The target is a cystatin domain-containing protein from Pseudo-nitzschia.

Target sequence: MVITGGHSESKRVIPPQIQELANRIKPQLDERYGGGDDDDGDAGQGNSSNNFGGVVYEVLEYRQQVVAGMVYHFKIRFGEAVDDCLHVKVFQPLPHTGEGPTIMAHQRATLQDPLKIL

Starting binder sequence: SPSPEVLVGLGAELMDVLERYPPEEARREFDRVIEKYLGSITPETRRAFTEWFEAAVEVLEELS

Predicted complex (target, then binder):
Amino acid sequence: MVITGGHSESKRVIPPQIQELANRIKPQLDERYGGGDDDDGDAGQGNSSNNFGGVVYEVLEYRQQVVAGMVYHFKIRFGEAVDDCLHVKVFQPLPHTGEGPTIMAHQRATLQDPLKIL
Amino acid sequence: SPSPEVLVGLGAELMDVLERYPPEEARREFDRVIEKYLGSITPETRRAFTEWFEAAVEVLEELS
């Protein structure tokens, strides 16, 4: 639902606060997406070694839409393969309760896929 | 801390500003709206709404 305007075009210059917003939603991504992506295959063995091949977690592109708050779409690289990429839709509510951003949708993608509106 | 009704009202007024005014006027209207609520919100709340509103205006400027 568009409230005030459409979605911005994709932006590839990523201000620090945008990467920080993406960092804030990473625990939700880890929970929702991370099972098959951990690579160690053996749940429970050395829990610190299972915490993610997550050295890579970089916003490549983002788009914004003004709502009562802000809707973001992120293109995030999380590994070296061409398809180690996610498109993630995030809602940041207005600051009235201090509520943080939440994931509305996510989709596996490739580096070549244009950042989609989900 | 501010009441939920105050925050909902402030948010609604600021959305109305973004819908009614072009960006340069929206910034002036923001100041007017915030002034109405200063006695009812914390500095932290004011700062958060300011940051959000500035980001929103920038997005709308890009789309215009």
């Amino acid at each position: 639902m568009v409230i005030t305007g459409g979605h911005s075009e994709s932006k590839r210059v990523i201000p620090p606060q945008i990467q920080e917003l993406a960092n804030r939603i990473k625990p939700q991504l880890d929970e929702r997406y991370g099972g098959g992506d951990d690579d160690d295959g053996d749940a429970g063995q050395g829990n610190s070694s299972n915490n993610f091949g997550g050295v890579v977690y970089e916003v490549l592109e983002y788009r914004q839409q003004v709502v009562a708050g802000m809707v973001y779409h992120f293109k995030i690289r999380f590994g070296e393969a061409v398809d180690d990429c996610l498109h993630v839709k995030v809602f940041q509510p207005l600051p009235h309760t201090g509520e943080g951003p939440t994931i509305m949708a996510h989709q596996r993608a490739t580096l070549q896929d244009p950042l989609k509106i989900l | 801390s501010p009441s939920p009704e105050v925050l909902v009202g402030l948010g609604a007024e600021l959305m109305d500003v973004l819908e009614r005014y072009p960006p340069e006027e929206a910034r002036r209207e923001f100041d007017r709206v915030i002034e109405k609520y200063l006695g009812s919100i914390t500095p932290e709340t004011r700062r958060a709404f300011t940051e959000w509103f500035e980001a929103a205006v920038e997005v709308l400027e890009e789309l215009s």

Every structure and every effect on binding here comes from a computer prediction, not a measurement.

The first mutant changes the binder's Leu7 to Ala, Pro43 to Asp and Phe49 to Asp. In the starting design, our initial reference, Leu7 rests against target His96, Phe49 covers target Pro95 and His96, and Pro43 has no regular partner. The mutant is predicted to bind much more weakly and is dropped. It has no reliable placement on the target. Shrinking both neighbors of His96 may leave that ring poorly supported, but no single mutation can be blamed.

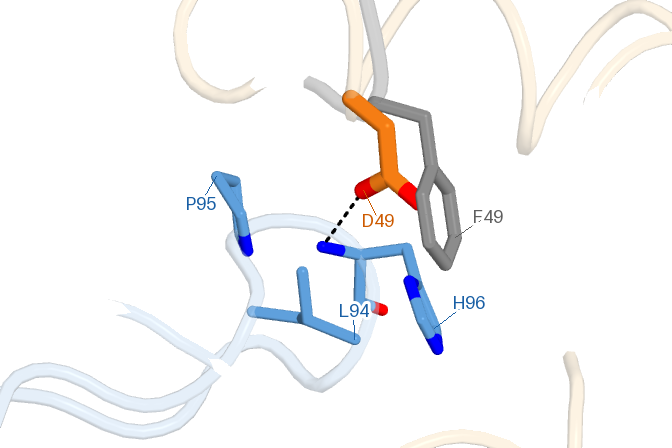
Phe49 to Asp near target Leu94, Pro95 and His96, with the old side chain in gray, the new one in orange and target residues in blue. Throughout, dashed lines are the polar contacts of just the one model drawn; a bond that most other predictions lack is treated as absent in the text.

Next come Trp52 to Phe and Ala55 to Asn, in the binder's third helix. Trp52 lies against target Gly69 and Leu94 and hydrogen bonds to the Gly69 backbone, while Ala55 grazes target Met70. Predicted binding is far weaker. Phe52 keeps the packing and adds target Pro95, and Asn55 brushes target Gln64, Met70 and Tyr72. Phenylalanine lacks tryptophan's ring NH, so the lost hydrogen bond is a plausible cause, though Asn55 may contribute.

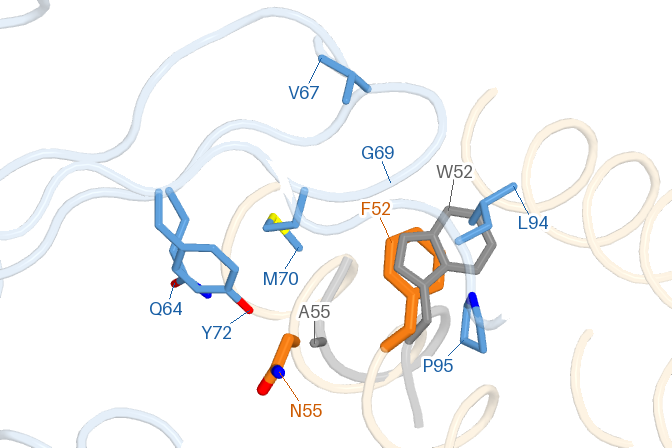
Trp52 to Phe and Ala55 to Asn, with target Gln64, Gly69, Met70, Tyr72 and Leu94.

Gly11 to Ala is then paired with Pro43 to Asp. Gly11, in the first helix, only just reaches target Leu94, and Pro43 is off the interface. This mutant is predicted to bind about as tightly as the reference, which stays in place. The new methyl group meets target His96, Asp43 finds no partner, and binder Glu62 gains contacts with target Ser8 and Glu9. These additions bring no evident benefit.

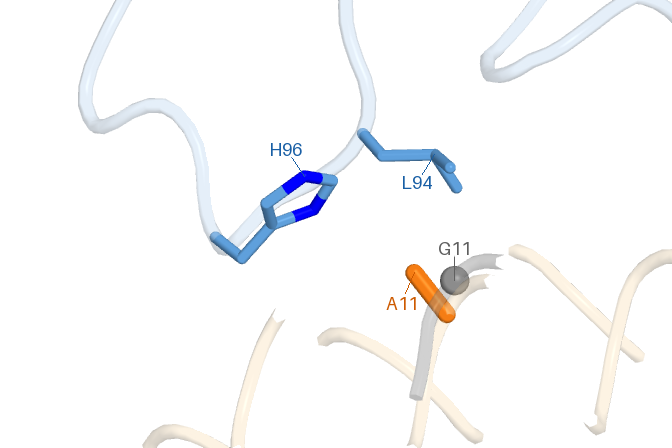
Gly11 to Ala beside target Leu94 and His96.

Another mutant combines Leu7 to Ala with Gly11 to Ala, shortening the side chain on target His96 and enlarging the residue near target Leu94. It is predicted to bind more tightly and becomes the reference. Both alanines touch His96, binder Met15 reaches Leu94, and binder Glu62 again picks up target Ser8 and Glu9. Since Ala11 made little difference alongside Asp43, the gain probably involves Ala7, perhaps because a shorter side chain lets the helix settle against the histidine.

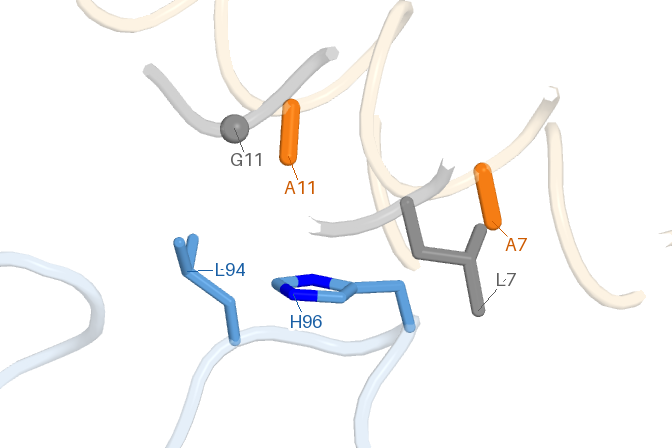
Leu7 to Ala and Gly11 to Ala, with target Leu94 and His96.

On this background, Ala7 to Leu, Glu19 to Gly and Phe49 to Arg are made together. The old residues touch the target at His96, at Ile3, and at Pro95 and His96, respectively. The prediction is much weaker binding, with no dependable bound arrangement. Glycine may loosen the first helix, or the long side chains may fit poorly around His96, but these effects cannot be separated.

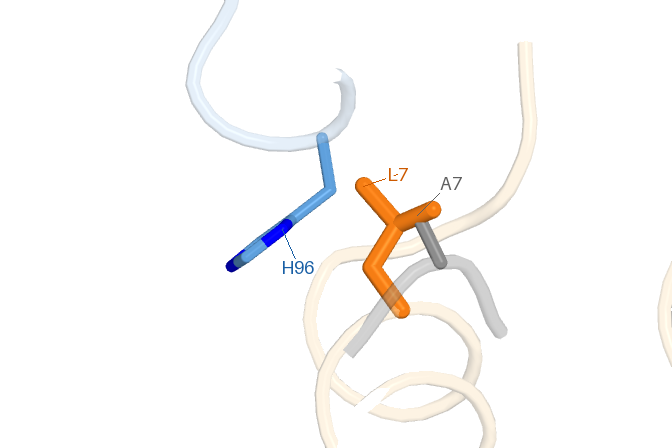
Ala7 to Leu near target His96, with the mutant overlaid on the reference's pose.

Ala11 to Arg comes with Val59 to Ala. Ala11 sits against target His96, and Val59 against target Gln64 and Val66. This pair is predicted to bind far more weakly, and the binder's position becomes uncertain. Arginine could be too large for a spot that held a methyl group, while trimming the valine removes nonpolar surface facing the target's strand.

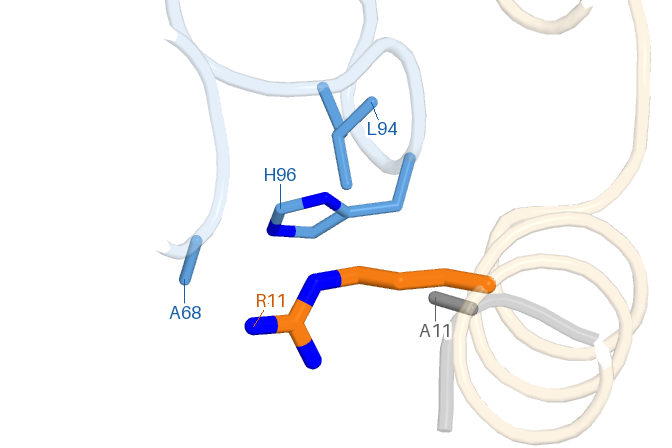
Ala11 to Arg, with target Ala68, Leu94 and His96.

The next mutations are Met15 to Leu and Glu62 to Gln. Met15 contacts target Ile3, Ala68 and Leu94. Glu62 touches target Ser8, hydrogen bonds to the backbone of target Glu9 and forms a salt bridge with target Lys11. The mutant is predicted to bind more weakly. Leu15 keeps the methionine's partners, whereas Gln62 only skims those of the glutamate, which makes the lost negative charge the likelier explanation.

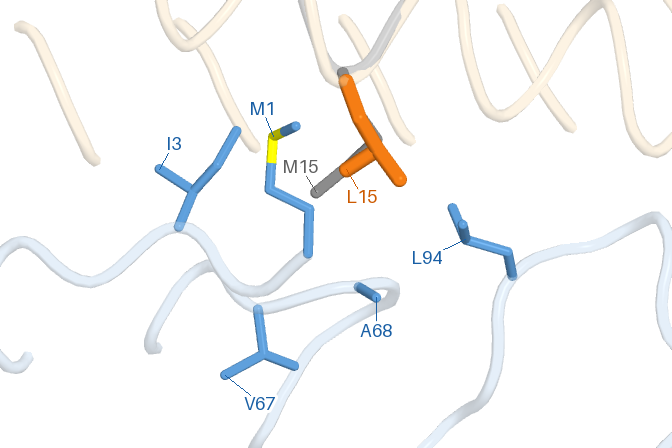
Met15 to Leu among target Ile3, Val67, Ala68 and Leu94.

Ala7 to Leu, Val8 to Leu and Ala48 to Ile all add nonpolar bulk. Ala7 contacts target His96, Val8 grazes it, and Ala48 rests on target Pro95. Binding is predicted to be much weaker. Each new residue keeps its predecessor's contact, but binder Phe49 leaves His96 and picks up target Leu94. That shift suggests the added volume disturbs the fit around Pro95 and His96.

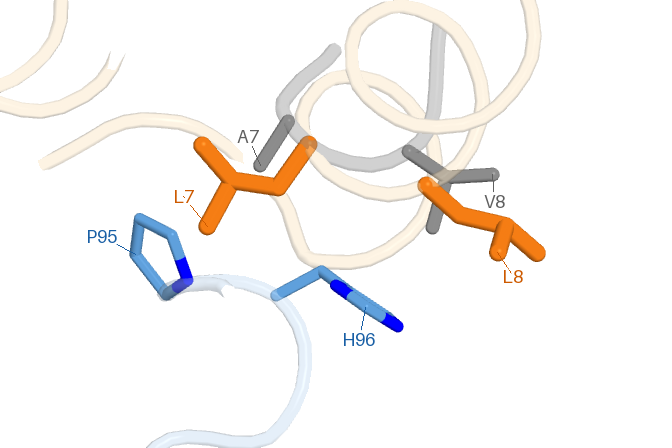
Ala7 to Leu and Val8 to Leu near target Pro95 and His96.

Trp52 to Phe and Ala55 to Asn return, now with Pro22 to Ser. Pro22 is in a binder loop with no lasting target contact, Trp52 holds target Gly69 and Leu94, and Ala55 brushes target Met70. The mutant is predicted to bind far more weakly. Ser22 stays off the interface, and Asn55 now hydrogen bonds to target Gln64 and Tyr72. Those bonds apparently cannot offset the other changes, including the loss of the tryptophan's bond to Gly69.

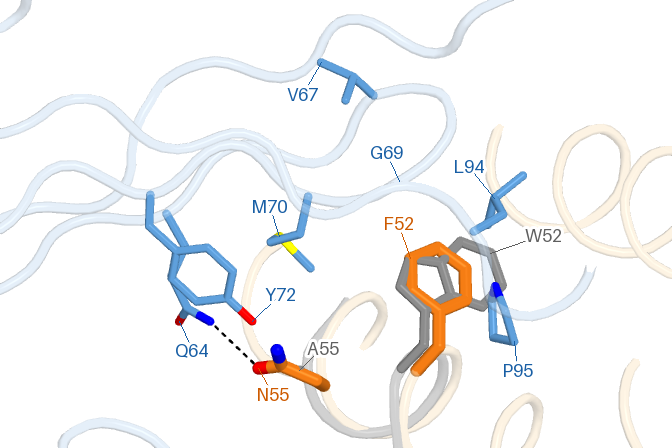
Trp52 to Phe and Ala55 to Asn, with target Gln64, Gly69, Tyr72, Leu94 and Pro95.

Thr45 to Asn and Phe49 to Asp lie one turn apart on the third helix. Thr45 has no consistent partner, while Phe49 lies against target Pro95 and His96. This mutant is predicted to bind more tightly and takes over as the reference. Asp49 hydrogen bonds to both the backbone and the side chain of His96, and Asn45 nestles against that residue too.

The surroundings rearrange as well. Binder Pro2 and Leu10 reach His96, and Ala7 trades its packing for a hydrogen bond from its own backbone, while Ala11 lets go of His96 and Met15 of target Leu94. Satisfying the histidine's polar groups likely explains the gain. Asp49 was also in the first mutant, so its value seems to depend on its neighbors, possibly Ala11 or Asn45.

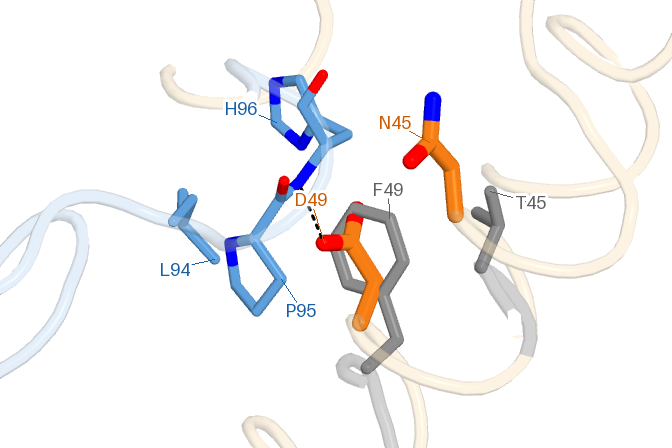
Phe49 to Asp and Thr45 to Asn, with target Leu94, Pro95 and His96.

Ala48 to Leu and Leu60 to Ile follow. Ala48 touches target Pro95, and Leu60 spans target Thr4 and Val66. Predicted binding falls sharply. Leu48 still meets Pro95, but Ile60 loses Val66 and scarcely reaches Thr4, and new contacts from binder Met15, Asp49 and Trp52 do not compensate. Isoleucine branches closer to the backbone and may lack the shape to fill leucine's place, though crowding at position 48 is also possible.

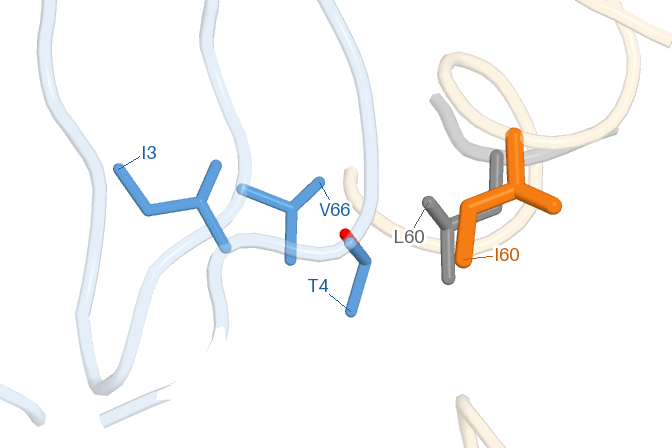
Leu60 to Ile beside target Ile3, Thr4 and Val66.

In the next mutant, Ala7 to Gly accompanies Leu63 to Glu. The Ala7 backbone hydrogen bonds to target His96, and Leu63 lies over target Gly6. It is predicted to bind much more weakly, and no trustworthy complex emerges. Glycine could still make a backbone bond but may destabilize the helix, and a charged glutamate may cover Gly6 less well than leucine.

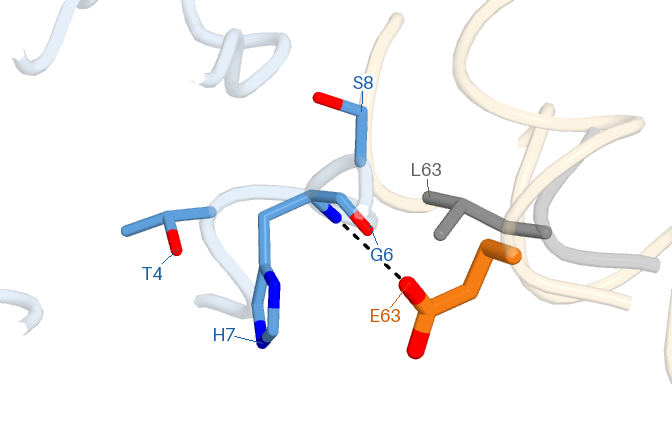
Leu63 to Glu, with target Thr4, Gly6, His7 and Ser8.

Asp49 to Phe is then combined with Trp52 to Phe and Ala55 to Asn. In the reference, Asp49 hydrogen bonds to target His96 and Trp52 to target Gly69, while Ala55 has no steady partner. The result is far weaker predicted binding. Both phenylalanines touch the target but cannot make those bonds, and binder Pro2, Ala7 and Leu10 lose their links to His96. Asn55 again bonds to target Gln64 and Tyr72, seemingly a poor exchange.

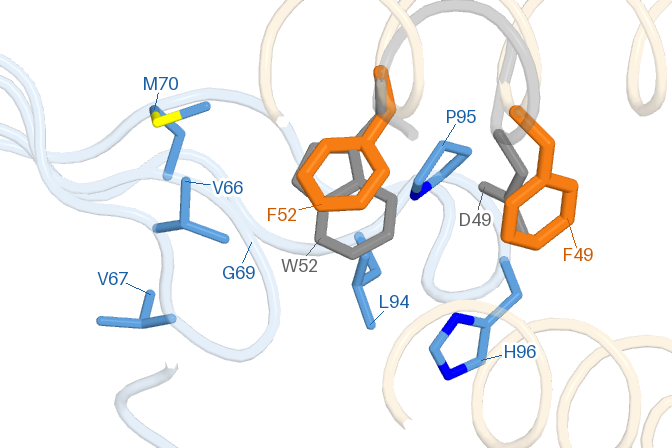
Trp52 to Phe and Asp49 to Phe, with target Gly69, Leu94, Pro95 and His96.

Glu24 to Ala and Leu38 to Glu, in the second helix, come with Pro43 to Asp in the third. None of the old residues makes a lasting target contact. The mutant is predicted to bind more tightly, and all three mutations pass into the reference. The new residues are also off the interface, so contacts do not explain the gain. An effect on the binder's own fold or charge is possible.

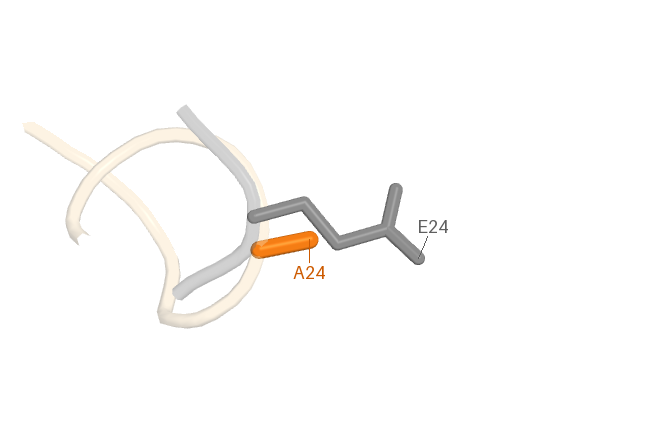
Glu24 to Ala, with no target residue near enough to show.

Leu10 to Val, Asp49 to Ser and Glu62 to Ala each shorten a side chain. Leu10 and Asp49 engage target His96, and Glu62 pairs with target Lys11. This mutant is predicted to bind far more weakly. Val10 still touches His96, but Ser49 makes only glancing contact and Ala62 has no stable partner. Losing the hydrogen bonds and the salt bridge together is the likely cause.

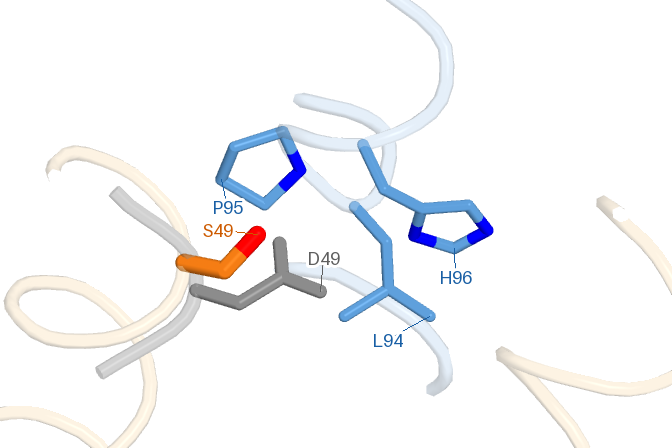
Asp49 to Ser near target Leu94, Pro95 and His96.

Asp49 to Tyr and Glu62 to Asp alter the same partners of target His96 and Lys11. Much weaker binding is predicted. Asp62 preserves the salt bridge, whereas Tyr49 leans on target Leu94 and His96 without hydrogen bonding, and binder Ala7 and Leu10 lose their hold on the histidine. The contacts point to position 49, although the shorter acid at 62 may also matter.

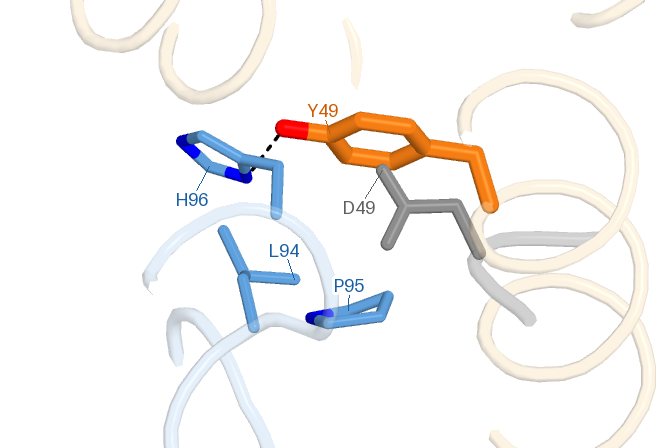
Asp49 to Tyr near target Leu94, Pro95 and His96.

The best design overall carries Leu7 to Ala, Gly11 to Ala, Glu24 to Ala, Leu38 to Glu, Pro43 to Asp, Thr45 to Asn and Phe49 to Asp. It is predicted to bind far more tightly than the start, with a confidently modeled interface. It includes every mutation from the first mutant, a reminder that a poor result for a combination does not rule out its parts.

Final binder sequence: SPSPEVAVGLAAELMDVLERYPPAEARREFDRVIEKYEGSITDENRRADTEWFEAAVEVLEELS

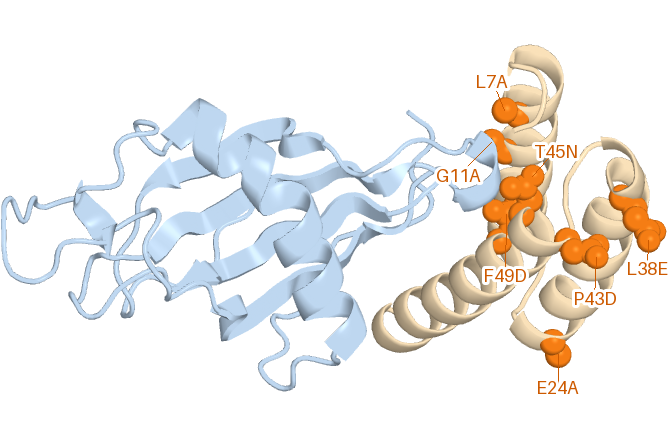
The final complex, with the target in pale blue, the binder in pale orange and side chains that differ from the start as orange spheres.

Against this target, the predictions favor a binder that surrounds His96 and hydrogen bonds to it. Here that means Asp49 together with Asn45, small alanines at 7 and 11, and packing from Pro2 and Leu10. Nearby, they favor Ala48 against target Pro95 and Trp52 bonded to the backbone of target Gly69. Nonpolar side chains at binder positions 15, 56, 59, 60 and 63 cover the target's N-terminal segment and its stretch from Gln64 to Ala68, while Glu62 supplies a negative charge for target Lys11.

The predictions disfavor mutants that enlarge binder positions 7 or 48, put arginine at 11, replace Asp49 once its neighbors are in place, or pair Phe52 with Asn55. The same goes for those that neutralize Glu62 or change the size, shape or polarity of Val59, Leu60 or Leu63. Because every mutant carries several mutations, these preferences are firmer for the combinations than for any one residue.